How does a small helical protein grip a surface where greasy side chains lie among charges and exposed backbone? Water has to be displaced, and every polar group that loses it needs another partner. That is the problem posed by this largely helical site on an archaeal PIN domain-containing protein.

The target is: MNTYVIDAYAWVEYFNGSPLGELVQEIVEDSTNIIYTNIVTVAELASSYSRNRLSFEGECKILKTLSRFHYIDENFAFEAGILHAKLRKDRKHIGLADTFVLLTARKHKAKVVTGDEDFRGLKEVIMIK

We start from a 73-residue minibinder with two helices: SIEEELDKAARELIRQYRKIRREQRKFQKEARKNPTGADPEEVEKIERAFDEELDKILEELEEVEAERRRARQ

Every structure and outcome here is computed, and none is measured.

Our first step, I14F/Y17A/R18H, is strongly disfavored by the calculation. Binder I14 originally lies against target I62, T65 and L66, and phenylalanine keeps only L66 of these. Alanine loses the tyrosine's hydrogen bond to target E59, histidine loses the salt bridge to target E29, and the binder moves. No single replacement can take the blame.

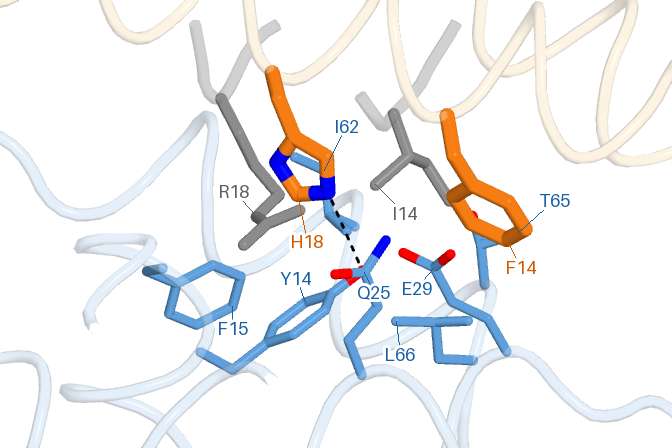
I14F and R18H appear near target Y14, E29 and L66, with old side chains gray, new ones orange and target residues blue. In every panel, a dashed line is a polar contact in that particular model; the description keeps to bonds found in a majority of the models.

Back at the start, R15Y/R18T/R32V is also disfavored. Both salt bridges to target E29 vanish, and the short threonine no longer reaches target Y14. Contacts seem to be given up with little in return.

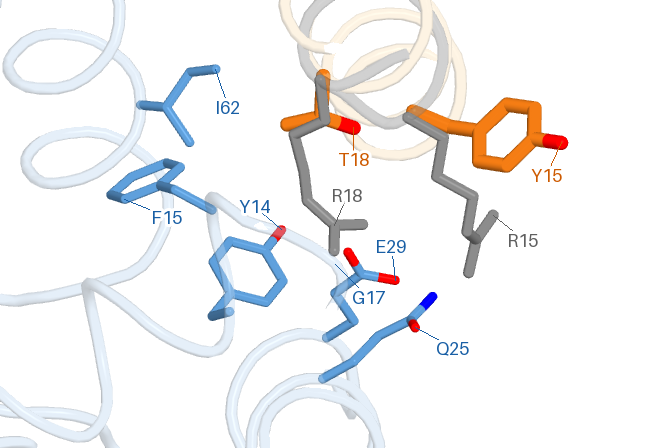
R18T and R15Y are shown with target Y14, F15 and E29.

With T36S, the calculation is indifferent. This binder loop position has no lasting contact with the target either way.

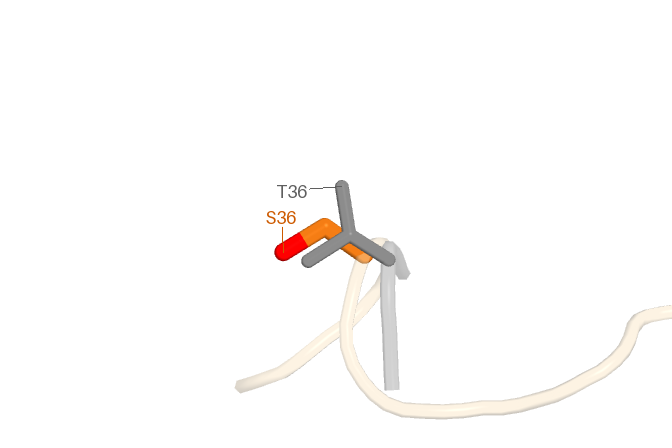
T36S is shown with no target residue close enough to draw.

R25K likewise comes out about even. Lysine keeps the charge and the contact with target L54, while its hydrogen bond goes to target N16 instead of the F15 backbone.

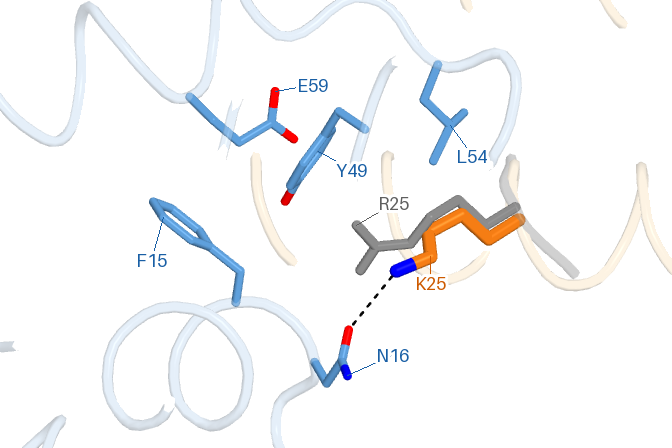
R25K appears beside target F15, N16 and L54.

Next, R21L/R22L makes no real difference. Salt bridges to target E59 and E29 disappear, but the leucines settle against target F15, E59, N16 and G17. Perhaps burying hydrocarbon offsets the lost charge pairs.

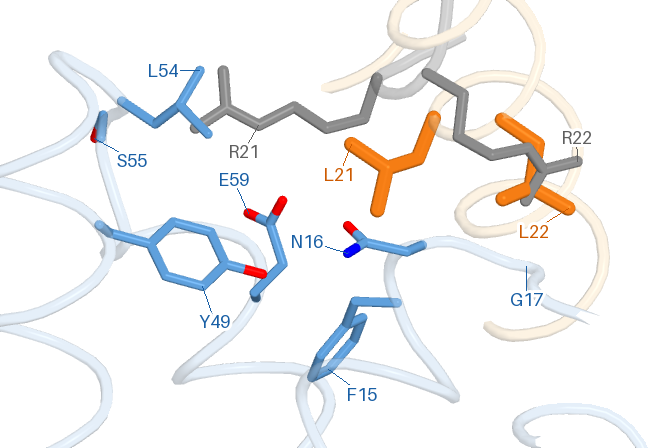
R21L and R22L are drawn with target F15, N16 and E59.

Now take L58G, which the calculation favors. The leucine, on the binder's second helix, rests against target G58, whereas glycine only grazes target K61. Meanwhile binder L61 gains contact with target K61 and I62, and binder R21 with target L54, although binder R18 loses its salt bridge. Glycine usually costs a helix stability, but removing bulk may let the neighbors sit closer. This becomes the current lead.

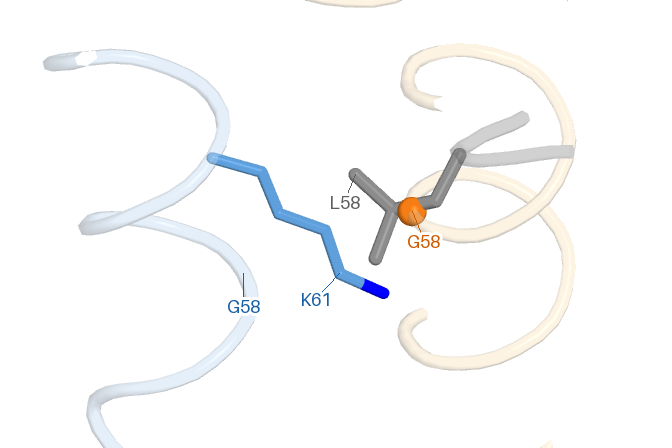
Binder L58G is shown opposite target G58 and K61.

Adding R18L/Q28R is favored too. Leucine trades a backbone hydrogen bond for contact with target Y14, F15 and I62, a hydrophobic group that suits it. Farther along the first helix, the new arginine donates hydrogen bonds to the backbone of target N52 and R53, which glutamine only brushes. Either could be responsible, and both join the current lead.

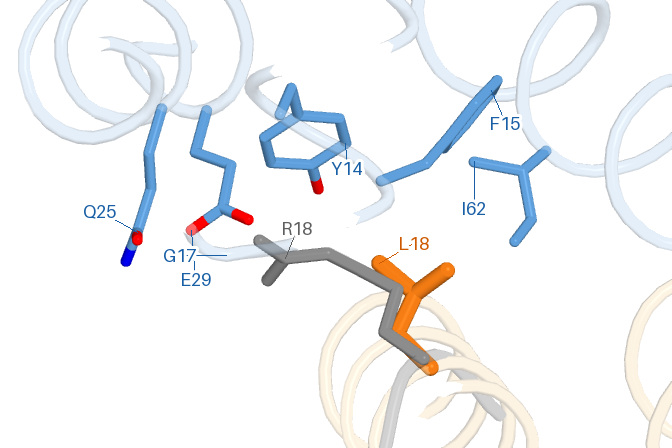
R18L is shown among target Y14, F15 and I62.

The calculation comes down heavily against L61K. The binder's leucine covers target K61 and I62; lysine instead hydrogen-bonds to target T65, and binder Y17 loses its hold on target E59. A positive charge is probably a poor match for an isoleucine beside another lysine.

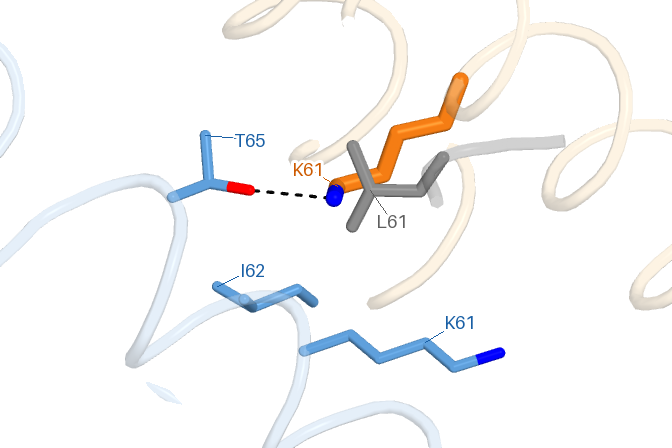
Binder L61K appears with target K61, I62 and T65.

R28L leaves matters about where they are, even though the hydrogen bonds to target N52 and R53 go. That hints that binder L18 supplies much of the earlier gain, though renewed contact between binder R25 and target L54 may compensate here. The current lead keeps R28.

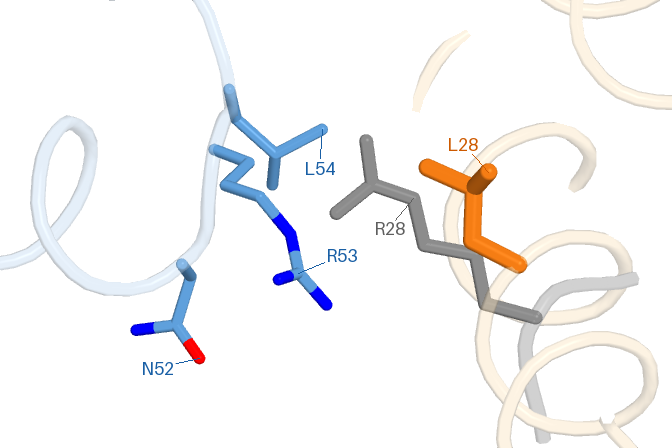
R28L is drawn beside target N52, R53 and L54.

The step A10I/Y17L/G58S is disfavored. Leucine at binder position 17 still meets target G58 and I62 but cannot hydrogen-bond to E59. Serine leans on target K61, and isoleucine adds little. Losing the tyrosine is a plausible cause, but it is not isolated.

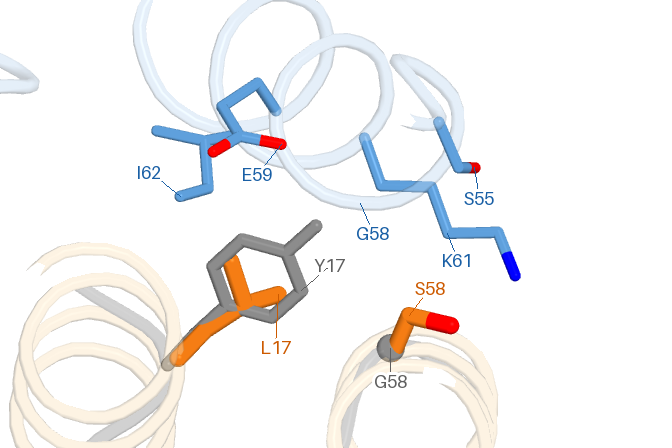
Binder Y17L and G58S appear with target E59, K61 and I62.

L61M/E65D is neither favored nor disfavored. Methionine preserves a hydrophobic contact with target I62, which may be why it is tolerated where lysine is not. Aspartate, like the glutamate before it, only skims target K64 and T65.

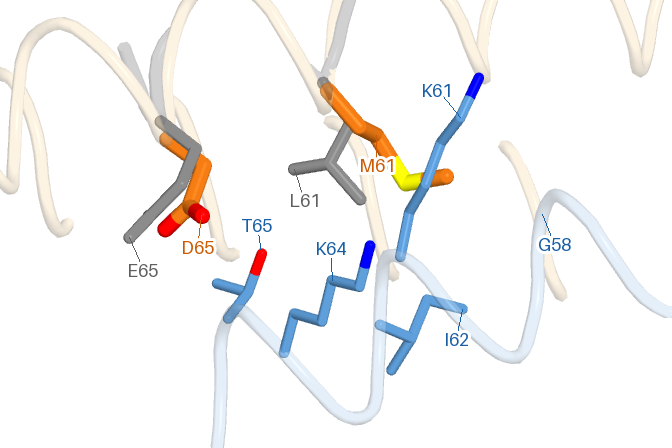
L61M and E65D are shown with target I62, K64 and T65.

For A10F/R25N, the calculation is unfavorable. Phenylalanine takes over target T65 and L66 from binder I14, while asparagine drops the hydrogen bonds to target N16 and Y49. The binder repositions and its Y17 loses the bond to target E59, so the new contacts may be displacing better ones.

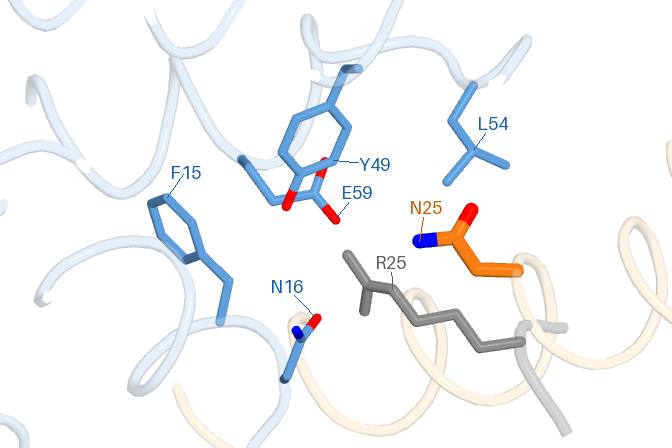
R25N appears near target N16, Y49 and L54.

A single replacement, Q24R, is strongly disfavored. Either side chain only brushes target L54, so the direct contacts do not explain it. The effect may be indirect: binder R21 leaves target L54 and S55 for F15 and N16.

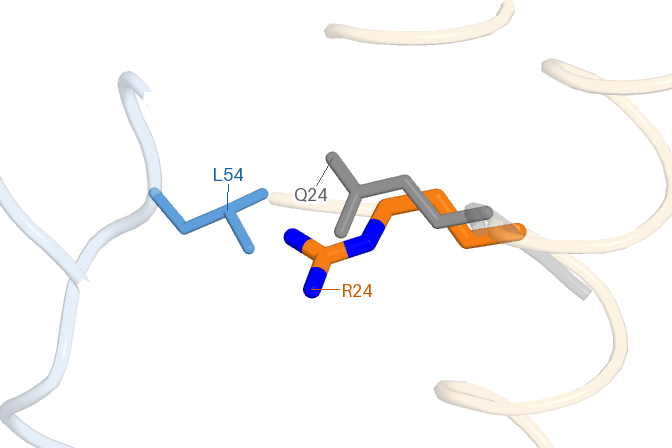
Q24R is drawn with target L54.

E65V is effectively a tie. Valine makes fuller contact with target T65 than glutamate does, without any predicted benefit.

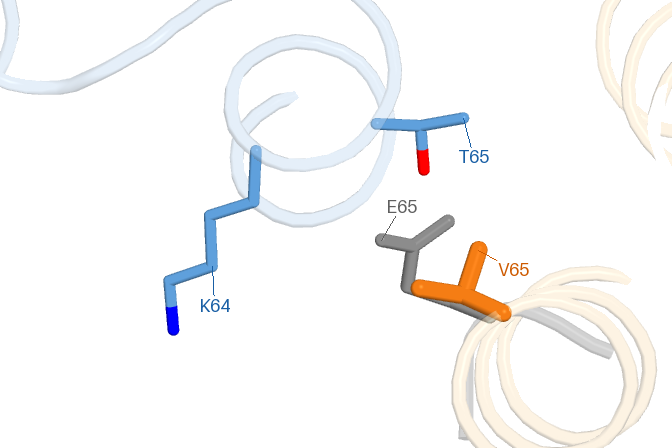
Binder E65V is shown beside target K64 and T65.

E62S also changes little. The salt bridge to target K61 becomes a hydrogen bond, and the backbone of binder G58 supplies another, apparently a fair exchange.

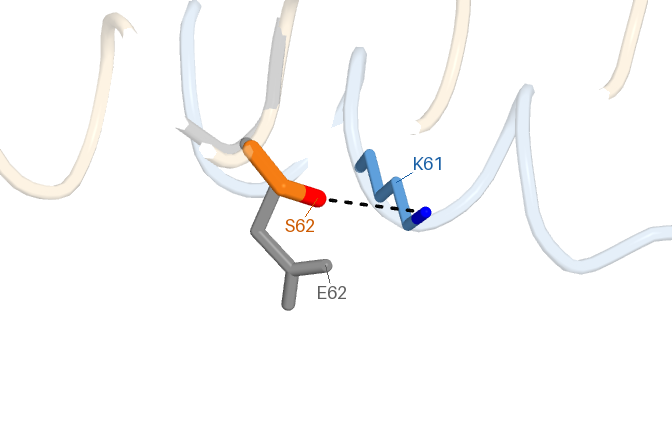
E62S appears opposite target K61.

Then comes Y17L/L18F/E62Q, disfavored by a wide margin. Phenylalanine leaves target F15 and I62 and reaches toward G21, E22 and Q25 as the binder slides to a new position. The tyrosine's bond to target E59 and the salt bridge to target K61 are lost as well. The ring may be too large for the leucine's place, though the other replacements cloud that reading.

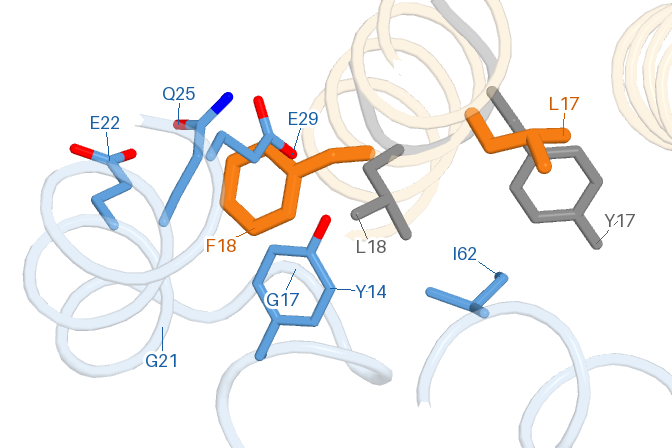
L18F and Y17L are shown with target Y14, E22, Q25 and I62, the old binder laid onto the new pose.

The calculation favors R11L/R15H/R25I. The arginines at binder positions 11 and 15 do little in the current lead; leucine and histidine both rest against target E29, and histidine hydrogen-bonds to it. Isoleucine exchanges hydrogen bonds to target N16 and Y49 for a hydrophobic contact with L54, and binder R68 finds the backbone of target T65. Shorter, less flexible side chains may fit more snugly here. All three are carried forward, with the credit undivided.

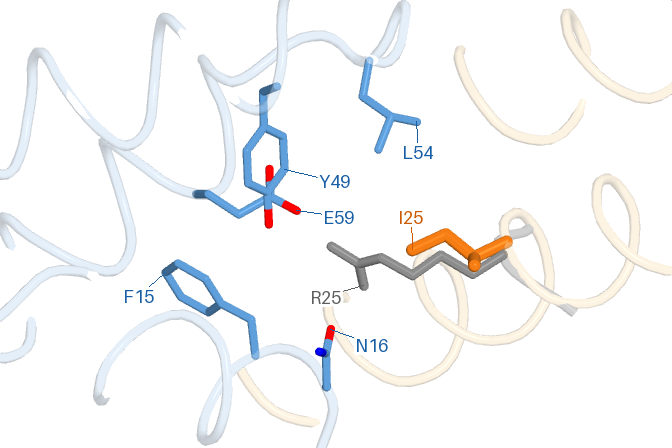
R25I is drawn with target N16, Y49 and L54.

E53L brings no appreciable change. Neither side chain at this position on the binder's second helix engages the target.

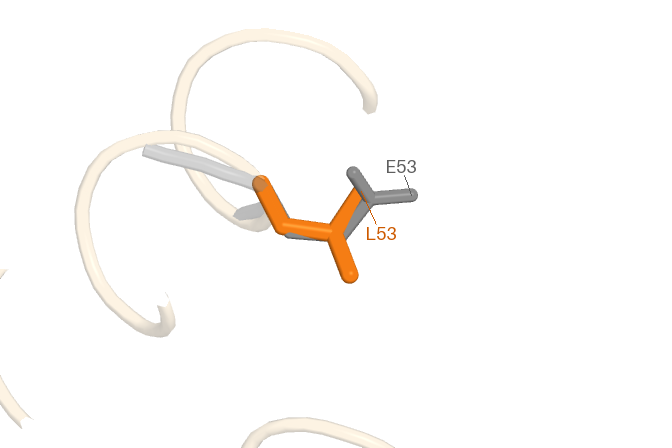
E53L is shown with no target residue within drawing range.

T36S/E42D/A71V comes out level with the current lead. None of these positions holds the target, and the loss of binder R68's hydrogen bond carries no evident cost.

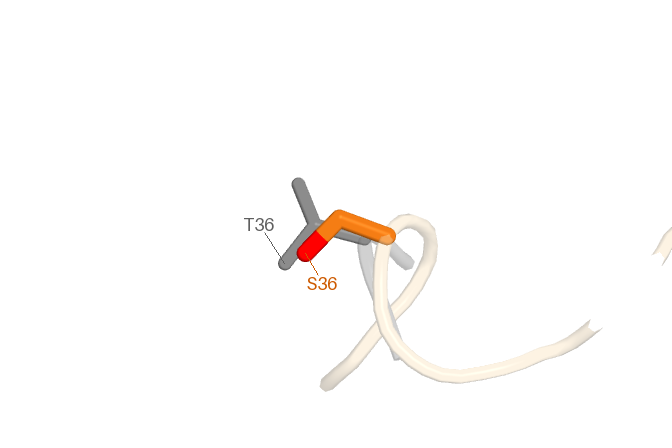
T36S appears with no target residue near enough to include.

The best design therefore carries R11L/R15H/R18L/R25I/Q28R/L58G. The calculation favors it greatly over the start, and its interface is predicted with confidence.

Its sequence is: SIEEELDKAALELIHQYLKIRREQIKFRKEARKNPTGADPEEVEKIERAFDEELDKIGEELEEVEAERRRARQ

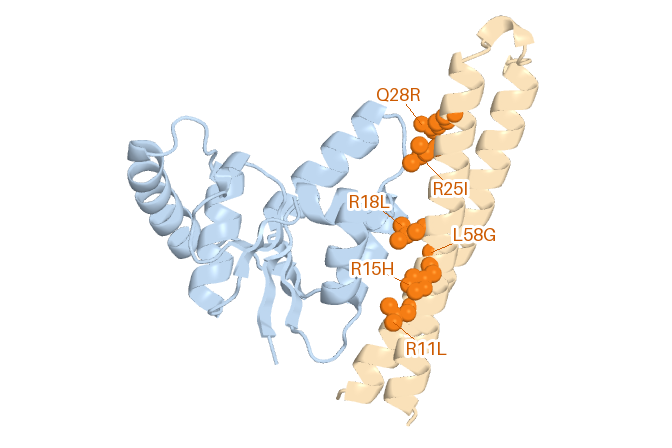
The whole final complex shows the target in pale blue and the binder in pale orange, with side chains that differ from the start as orange spheres.

So what does this target want? The predictions favor a hydrophobic center, with binder I14, L18 and L61 gathered around target I62 and extending to Y14, F15 and L66. Medium-sized aliphatic side chains suit it, and methionine also serves at binder position 61. Beside them, binder Y17 offers a ring and a hydrogen bond to target E59; every step removing it is disfavored, though always alongside other replacements. Glycine is favored over leucine at binder position 58.

Around that center, the favored design sets L11 and H15 against target E29 and I25 against target L54. The polar contacts of binder R21, R28 and E62 appear more negotiable, since each can be exchanged at little predicted cost. What the predictions warn against is lysine at binder position 61, arginine at 24 and, less certainly, phenylalanine at 10, 14 or 18, each of which accompanies a displaced binder.